A phenylalanine on a helix marked the centre of the binding site on the target, a calponin-homology (CH) domain-containing protein from Euthyneura. The binder was a nanobody, numbered sequentially along its chain. All structures and effects on binding were computed, not measured.

Target: MAENRAKKSGLGADIEKKLEYRYDQEEAAGTMTAVMNWVNAVTAGEHEPIANQSQKELHRALRDGVMLCKLINKLLASEGKNKVSFQKKVASPFVAMGNIESYNKGAAEYGLSKEFLFQSGDLWEGRKGPFLNVINGIHSLGFLANSKGFQPAYTGQQTKLLDLE

Starting nanobody: EVQLVESGGGLVQPGGSLRLSCAASDYNVSVKPNGWYRQAPGKGREFVAAISSTGHTMYADSVKGRFTISRDNSKNTVYLQMNSLRAEDTAVYYCAAGQFVNIDEEYWGQGTQVTVSS

Predicted complex (target, then binder):
């Protein structure tokens, strides 16, 4: 049977639901806990820690891009590379968008592949499906940092990603 | 110096449309995020819309589906298309320049008045 594309919900809704399912699978596998622990460890003493691994708390803690910029700046500094600029006082989505773009530029400079950079809306809006892109980005960054010998090491499990095609 | 000049405001009836323009000088609209804010009388400044350097957009919930931010890099200009205007959209609209390394430094135009009334 050919795949049914004529459902009234549309193709975009189907894709987002698949991402939500994959989010739940990764959470059950412990990925969000590993991400939280690593981000907290790398930014220890410089940022309020993420309190738990729930999607709501990860969104609250990461949403303004500040913690992510601090994270990538630790990684860049470990290689003697220039830090990215960011705004610590985030009064609007506009400022957060700027911080997230700075994080992405820093992650690319550190060597993270383009497919693991996420869009500002994936983080800011907090929808569960798109938020998986944020988690996968940090997860992949952790493995990249491990490959470079960065400490503290990321302890997430390398999982086989399902092809969405 | 970064300069932002808003235009396109005016008086319009509810349900009408306006297109605001923000012409930038000494600032390249393609390399940093650009945004629109508004301020109604007696209220604080409210975020309206933003466009990233890669063209990704974000909107305040109050304008989502009615307003569209866009950018023309060849004219170094950012636009806000406002459709289905309502009385609560009445405000001075400001264009904002992207994030800069100076903490707490923001660049704003002088604003353009939008008035939605019968």
């Amino acid at each position: 049977m050919a795949e049914n594309r004529a459902k009234k919900s549309g193709l975009g809704a189907d894709i987002e639901k698949k991402l939500e399912y994959r989010y739940d699978q990764e959470e059950a596998a412990g990925t969000m806990t590993a991400v939280m622990n690593w981000v907290n460890a790398v930014t220890a003493g410089e940022h309020e820690p993420i309190a738990n691994q729930s999607q709501k708390e990860l969104h609250r803690a990461l949403r303004d891009g500040v913690m992510l910029c601090k994270l990538i700046n630790k990684l860049l500094a470990s290689e003697g590379k220039n830090k990215v600029s960011f705004q610590k006082k985030v009064a609007s989505p506009f400022v957060a968008m700027g911080n997230i773009e700075s994080y992405n530029k820093g992650a690319a400079e550190y060597g993270l592949s383009k497919e693991f950079l996420f869009q500002s809306g994936d983080l800011w809006e907090g929808r569960k499906g798109p938020f998986l892109n944020v988690i996968n980005g940090i997860h992949s960054l952790g493995f990249l940092a491990n490959s470079k010998g960065f400490q503290p090491a990321y302890t997430g499990q390398q999982t086989k990603l399902l092809d969405l095609e | 110096e970064v300069q932002l000049v808003e235009s396109g405001g005016g008086l319009v009836q509810p349900g009408g449309s306006l297109r605001l323009s923000c012409a930038a000088s000494d600032y390249n609209v393609s390399v940093k995020p650009n945004g629109w804010y508004r301020q109604a009388p007696g209220k604080g400044r409210e975020f309206v819309a933003a466009i990233s350097s890669t063209g990704h957009t974000m909107y305040a919930d109050s304008v989502k589906g009615r307003f569209t931010i866009s950018r023309d890099n060849s004219k170094n200009t950012v636009y806000l298309q406002m459709n289905s205007l309502r009385a609560e959209d009445t405000a001075v609209y400001y264009c904002a320049a992207g994030q800069f390394v100076n903490i707490d430094e923001e660049y704003w135009g002088q604003g353009t008045q939008v008035t939605v009334s019968s």

Initially, binder Pro33, Tyr37, Phe47, Ala50 and Ala96 surrounded that phenylalanine, target Phe94, while CDR2 lay against target Met97 and Glu101.

## Trial 1

V31L (CDR1), S52G and S53F (CDR2) and A97S (CDR3) lowered computed binding. Both original serines had hydrogen-bonded to target Glu101. The variant could not be placed reliably, perhaps because neither replacement offered the carboxylate a hydroxyl.

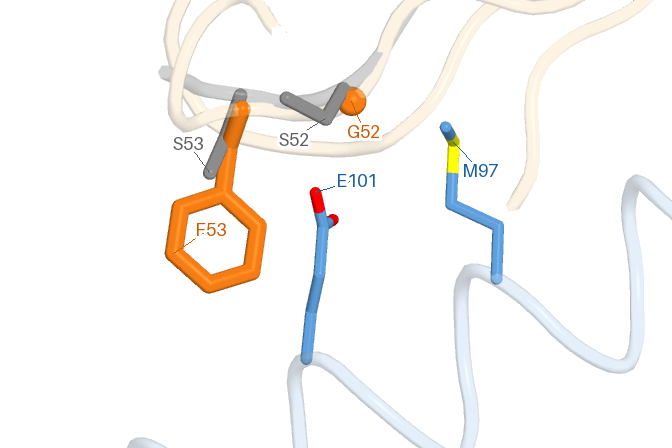
S53F and S52G beside target Met97 and Glu101, with old side chains gray, new ones orange and target residues blue. Dashes in these pictures mark polar contacts in a single prediction; the discussion ignores those that don't recur across predictions.

## Trial 2

Computed binding fell with N34R and G35L (CDR1) and G98L (CDR3). All three original residues had only grazed target Phe94. No dependable pose emerged, and the larger side chains may have crowded the ring.

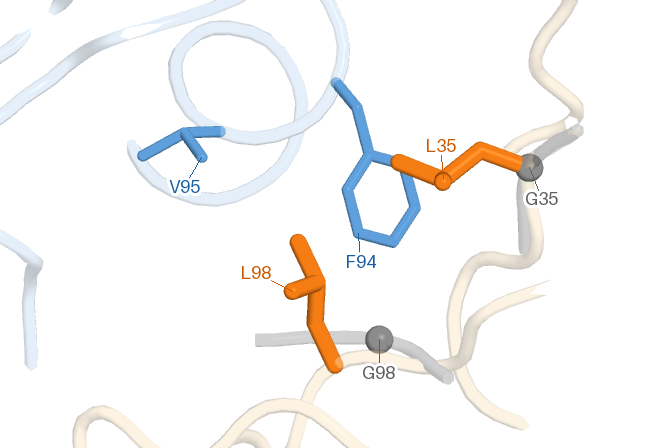
G98L and G35L near target Phe94 and Val95, overlaid on the earlier design's pose.

## Trial 3

With I51W (CDR2), Q99M and D104E (CDR3), computed binding went down. Binder Gln99 had rested on target Phe86 and Gln87 and hydrogen-bonded to target Asn99, a bond methionine is poorly suited to make. The other positions had made marginal contact, and the new arrangement was uncertain.

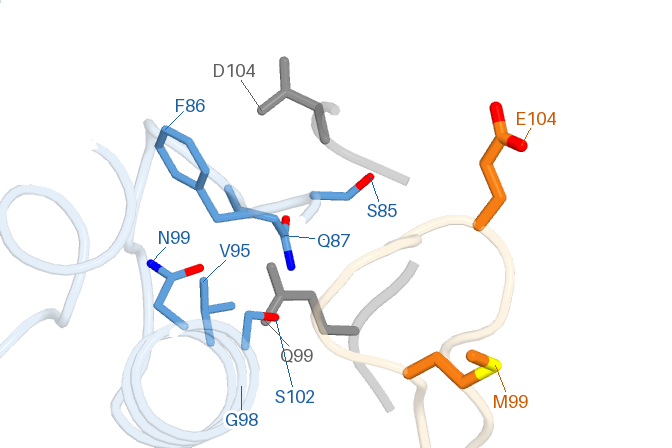
Q99M and D104E near target Phe86, Gln87 and Asn99.

## Trial 4

G35I (CDR1), M58I (CDR2) and F100T (CDR3) reduced computed binding. Binder Met58 had covered a hydrophobic patch of target Pro93, Met97 and Trp124, while binder Gly35 and Phe100 had skimmed the surface. Without a trustworthy pose, the cause stayed unclear.

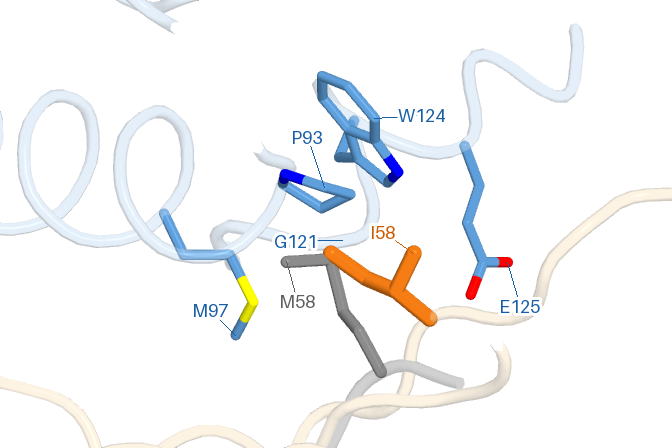
M58I beside target Pro93, Met97 and Trp124.

## Trial 5

Computed binding declined after S53T and H56S (CDR2), Q99G and V101S (CDR3). Binder His56 had hydrogen-bonded to target Gln119 and the Gly121 backbone. The variant's placement was doubtful. Threonine and serine can still form hydrogen bonds, whereas glycine removed the side chain that had bonded to target Asn99.

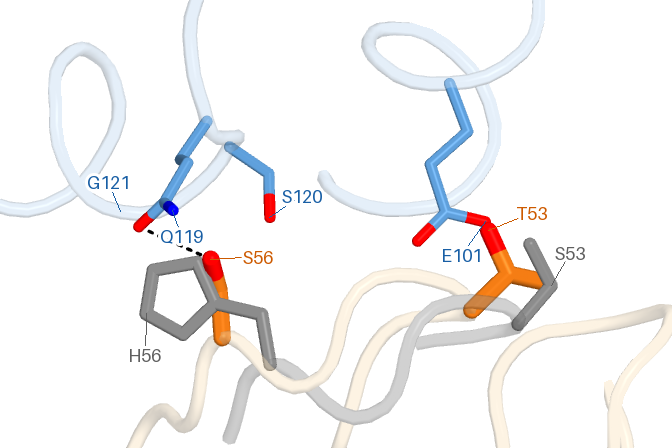
H56S and S53T near target Glu101, Gln119 and Gly121.

## Trial 6

P33M (CDR1), H56N and M58V (CDR2) sent computed binding down. Binder Pro33 had leaned on target Phe94, Met97 and Glu101. No convincing complex formed, possibly because three contact residues changed at once and valine was short for the Trp124 patch. The starting nanobody remained the best design so far.

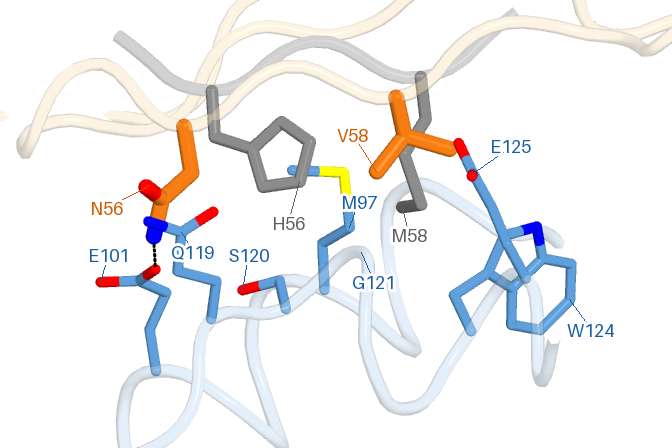
M58V and H56N near target Met97, Gln119 and Trp124.

## Trial 7

P33R (CDR1), V101N and E106D (CDR3) raised computed binding sharply. Binder Arg33 lay along target Phe94, Met97 and Gly98 and hydrogen-bonded to the Phe94 backbone, which proline cannot do as a donor. Binder Asp106, replacing a residue without steady contact, bonded to target Gln87 and touched Phe94. Binder Asn101 and Phe100 now met target Lys105. Any of these gains could have contributed, and all three changes were carried forward.

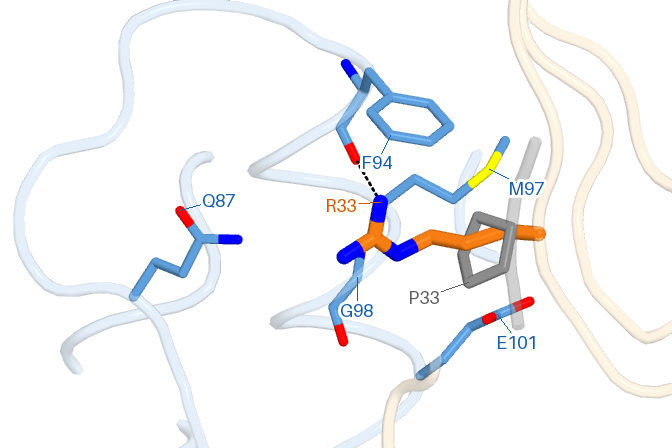
P33R beside target Phe94, Met97 and Gly98.

## Trial 8

Computed binding dropped steeply with S52V (CDR2), A96S and F100V (CDR3). The original residues had contacted target Met97, Phe94 and Lys105, respectively. The pose became unreliable, perhaps because a branched side chain crowded Met97 or a hydroxyl suited the aromatic ring poorly.

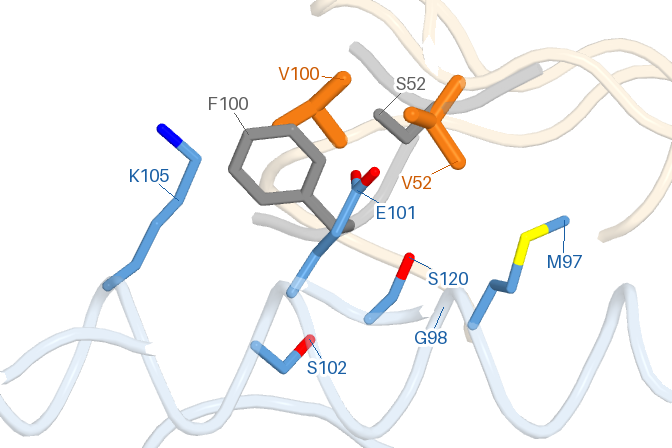
S52V and F100V near target Met97 and Lys105.

## Trial 9

S53R (CDR2), G98R, D104G and D106F (CDR3) produced a large fall in computed binding. The side chains that had bonded to target Glu101 and Gln87, binder Ser53 and Asp106, were gone. No credible pose was found, and arginine may have been too bulky at binder position 98, next to target Phe94.

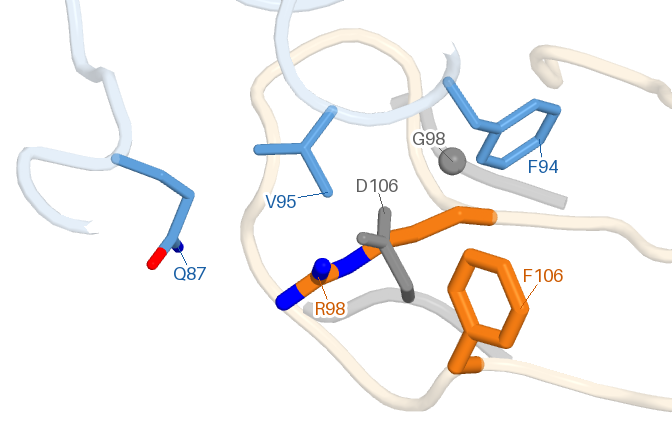
D106F and G98R near target Gln87 and Phe94.

## Trial 10

After S52T (CDR2), F100W and N101R (CDR3), computed binding was far lower. Binder Ser52 had touched target Met97, and both CDR3 residues had lain against target Lys105. The binding mode was unresolved, although arginine beside that lysine could have brought like charges together.

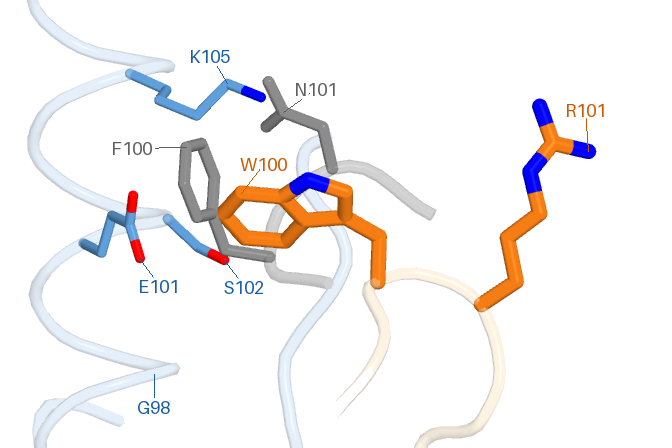
F100W and N101R near target Ser102 and Lys105.

## Trial 11

Computed binding rose with V31N (CDR1), M58I (CDR2) and I103F (CDR3). Binder Phe103 spread across target Ser85, Phe86, Gln87 and Gly98, where isoleucine had made no lasting contact, so the broad ring plausibly helped. Binder Ile58 kept target Met97 and Trp124 but traded Pro93 for Ser120 and Gly121, showing that this change, also in trial 4, could be accommodated. Binder Phe100 gained target Ser102, and position 31 remained free of steady contact. This became the best design so far.

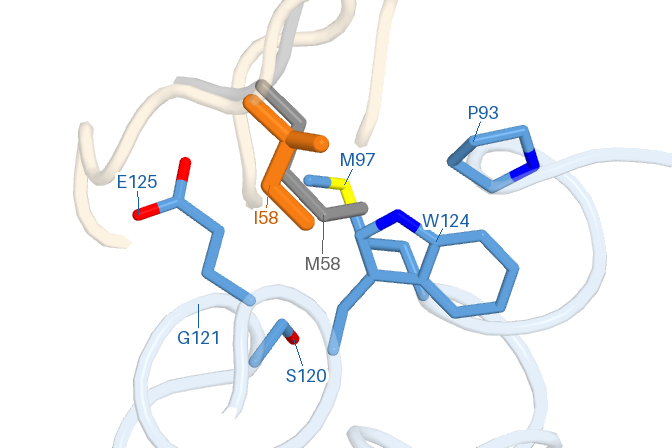
M58I beside target Met97, Ser120, Gly121 and Trp124.

## Trial 12

I58L (CDR2), G98R and F100H (CDR3) lowered computed binding greatly. Binder Ile58 had sat on the Trp124 patch, and binder Phe100 on target Ser102 and Lys105. The variant had no well-defined pose. Leucine preserved hydrophobicity, so crowding of target Phe94 by arginine was a plausible but untested cause.

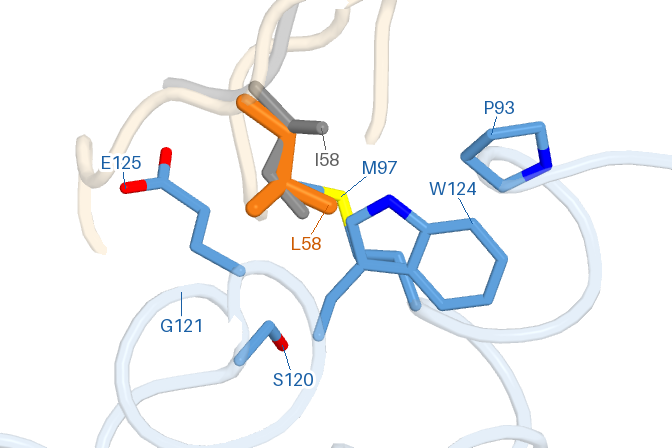
I58L beside target Met97 and Trp124.

## Trial 13

A steep loss of computed binding followed R33N and G35I (CDR1), T57R (CDR2) and F100S (CDR3). Binder Thr57 had only brushed target Glu125. The complex was poorly determined. Shortening binder Arg33 and Phe100 probably sacrificed packing along the target helix, and isoleucine again added bulk near Phe94.

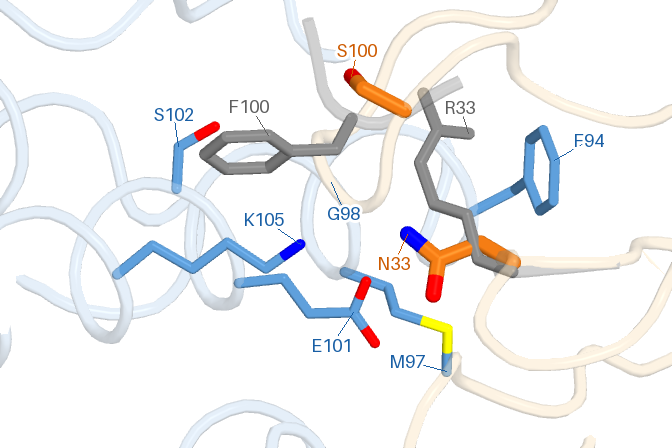
R33N and F100S near target Phe94, Met97 and Lys105, overlaid on the earlier design's pose.

## Trial 14

N34V (CDR1), S53T and H56S (CDR2) and F100I (CDR3) increased computed binding. Binder Thr53 kept serine's hydrogen bonds to target Glu101 and added packing, presumably through its methyl group. Binder Ser56 still touched target Gln119 and restored a bond to the Gly121 backbone that histidine had lost. Both changes had also appeared in trial 5, so their companions or the background evidently mattered.

Binder Ile100 met target Glu101 and Lys105 instead of Ser102 and Lys105, while binder Val34, like asparagine, only grazed target Phe94. Binder Asn101 gained target Val84 and a bond to the Ser85 backbone, and binder Ile58 shifted back toward target Pro93. All four changes were kept.

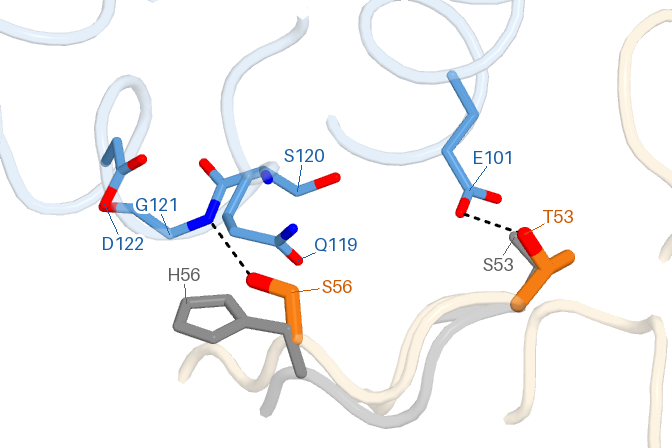
H56S and S53T near target Glu101, Gln119 and Gly121.

## Trial 15

With G98A, E105K and D106Q (all CDR3), computed binding went up. Binder Gln106 settled against target Phe94, which aspartate by then scarcely reached. Binder Ala98 stayed at the ring's margin, binder position 105 made no steady contact either way, and binder Ile100 lost target Lys105. These contacts explained the gain only partly. The changes were retained.

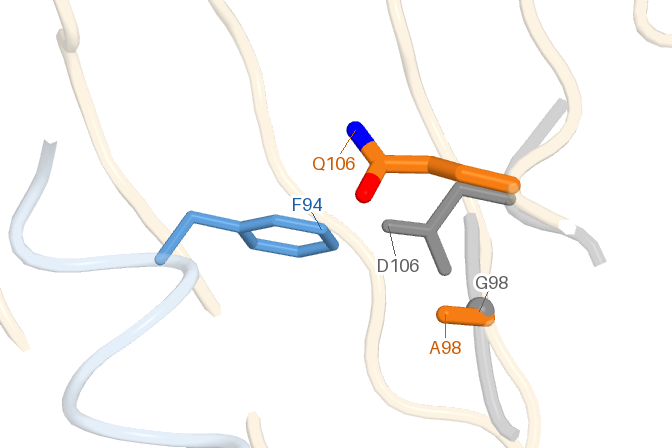
D106Q and G98A beside target Phe94.

## What the predictions favored

The trial 15 design was the best overall, with a confidently modelled interface and computed binding far above the start.

Final nanobody: EVQLVESGGGLVQPGGSLRLSCAASDYNVSNKRVGWYRQAPGKGREFVAAISTTGSTIYADSVKGRFTISRDNSKNTVYLQMNSLRAEDTAVYYCAAAQINNFDKQYWGQGTQVTVSS

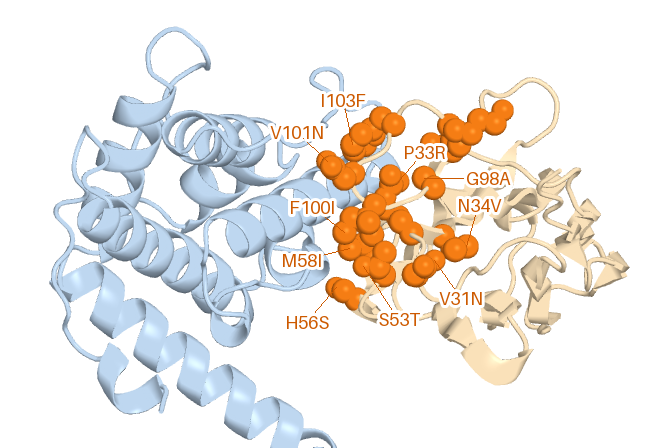
The final complex, with the target pale blue, the binder pale orange and side chains differing from the start as orange spheres.

Because changes always came in groups, individual preferences remained inferences. The predictions favored enclosing target Phe94 with aromatic Tyr37 and Phe47, small Ala50 and Ala96, and long Arg33 and Gln106 from the binder. Target Glu101 suited a small hydroxyl residue at binder position 53, and the Pro93, Met97 and Trp124 patch suited a hydrophobic one such as isoleucine at 58.

In CDR3, the favored residues were an aromatic at 103 over the target's Ser85 to Gln87 loop, a sizeable hydrophobe at 100, and asparagine at 101 to bond with target Ser85 and Ser102. At the rim, binder Tyr37, Thr54 and Ser56 hydrogen-bonded to target Ser92, Gln119 and Gly121, respectively, and binder Lys64 formed a salt bridge with target Glu125.

The predictions disfavored designs with bulk at binder positions 35 or 98, or with Ser52 or Gln99 replaced, as every such variant lost computed binding.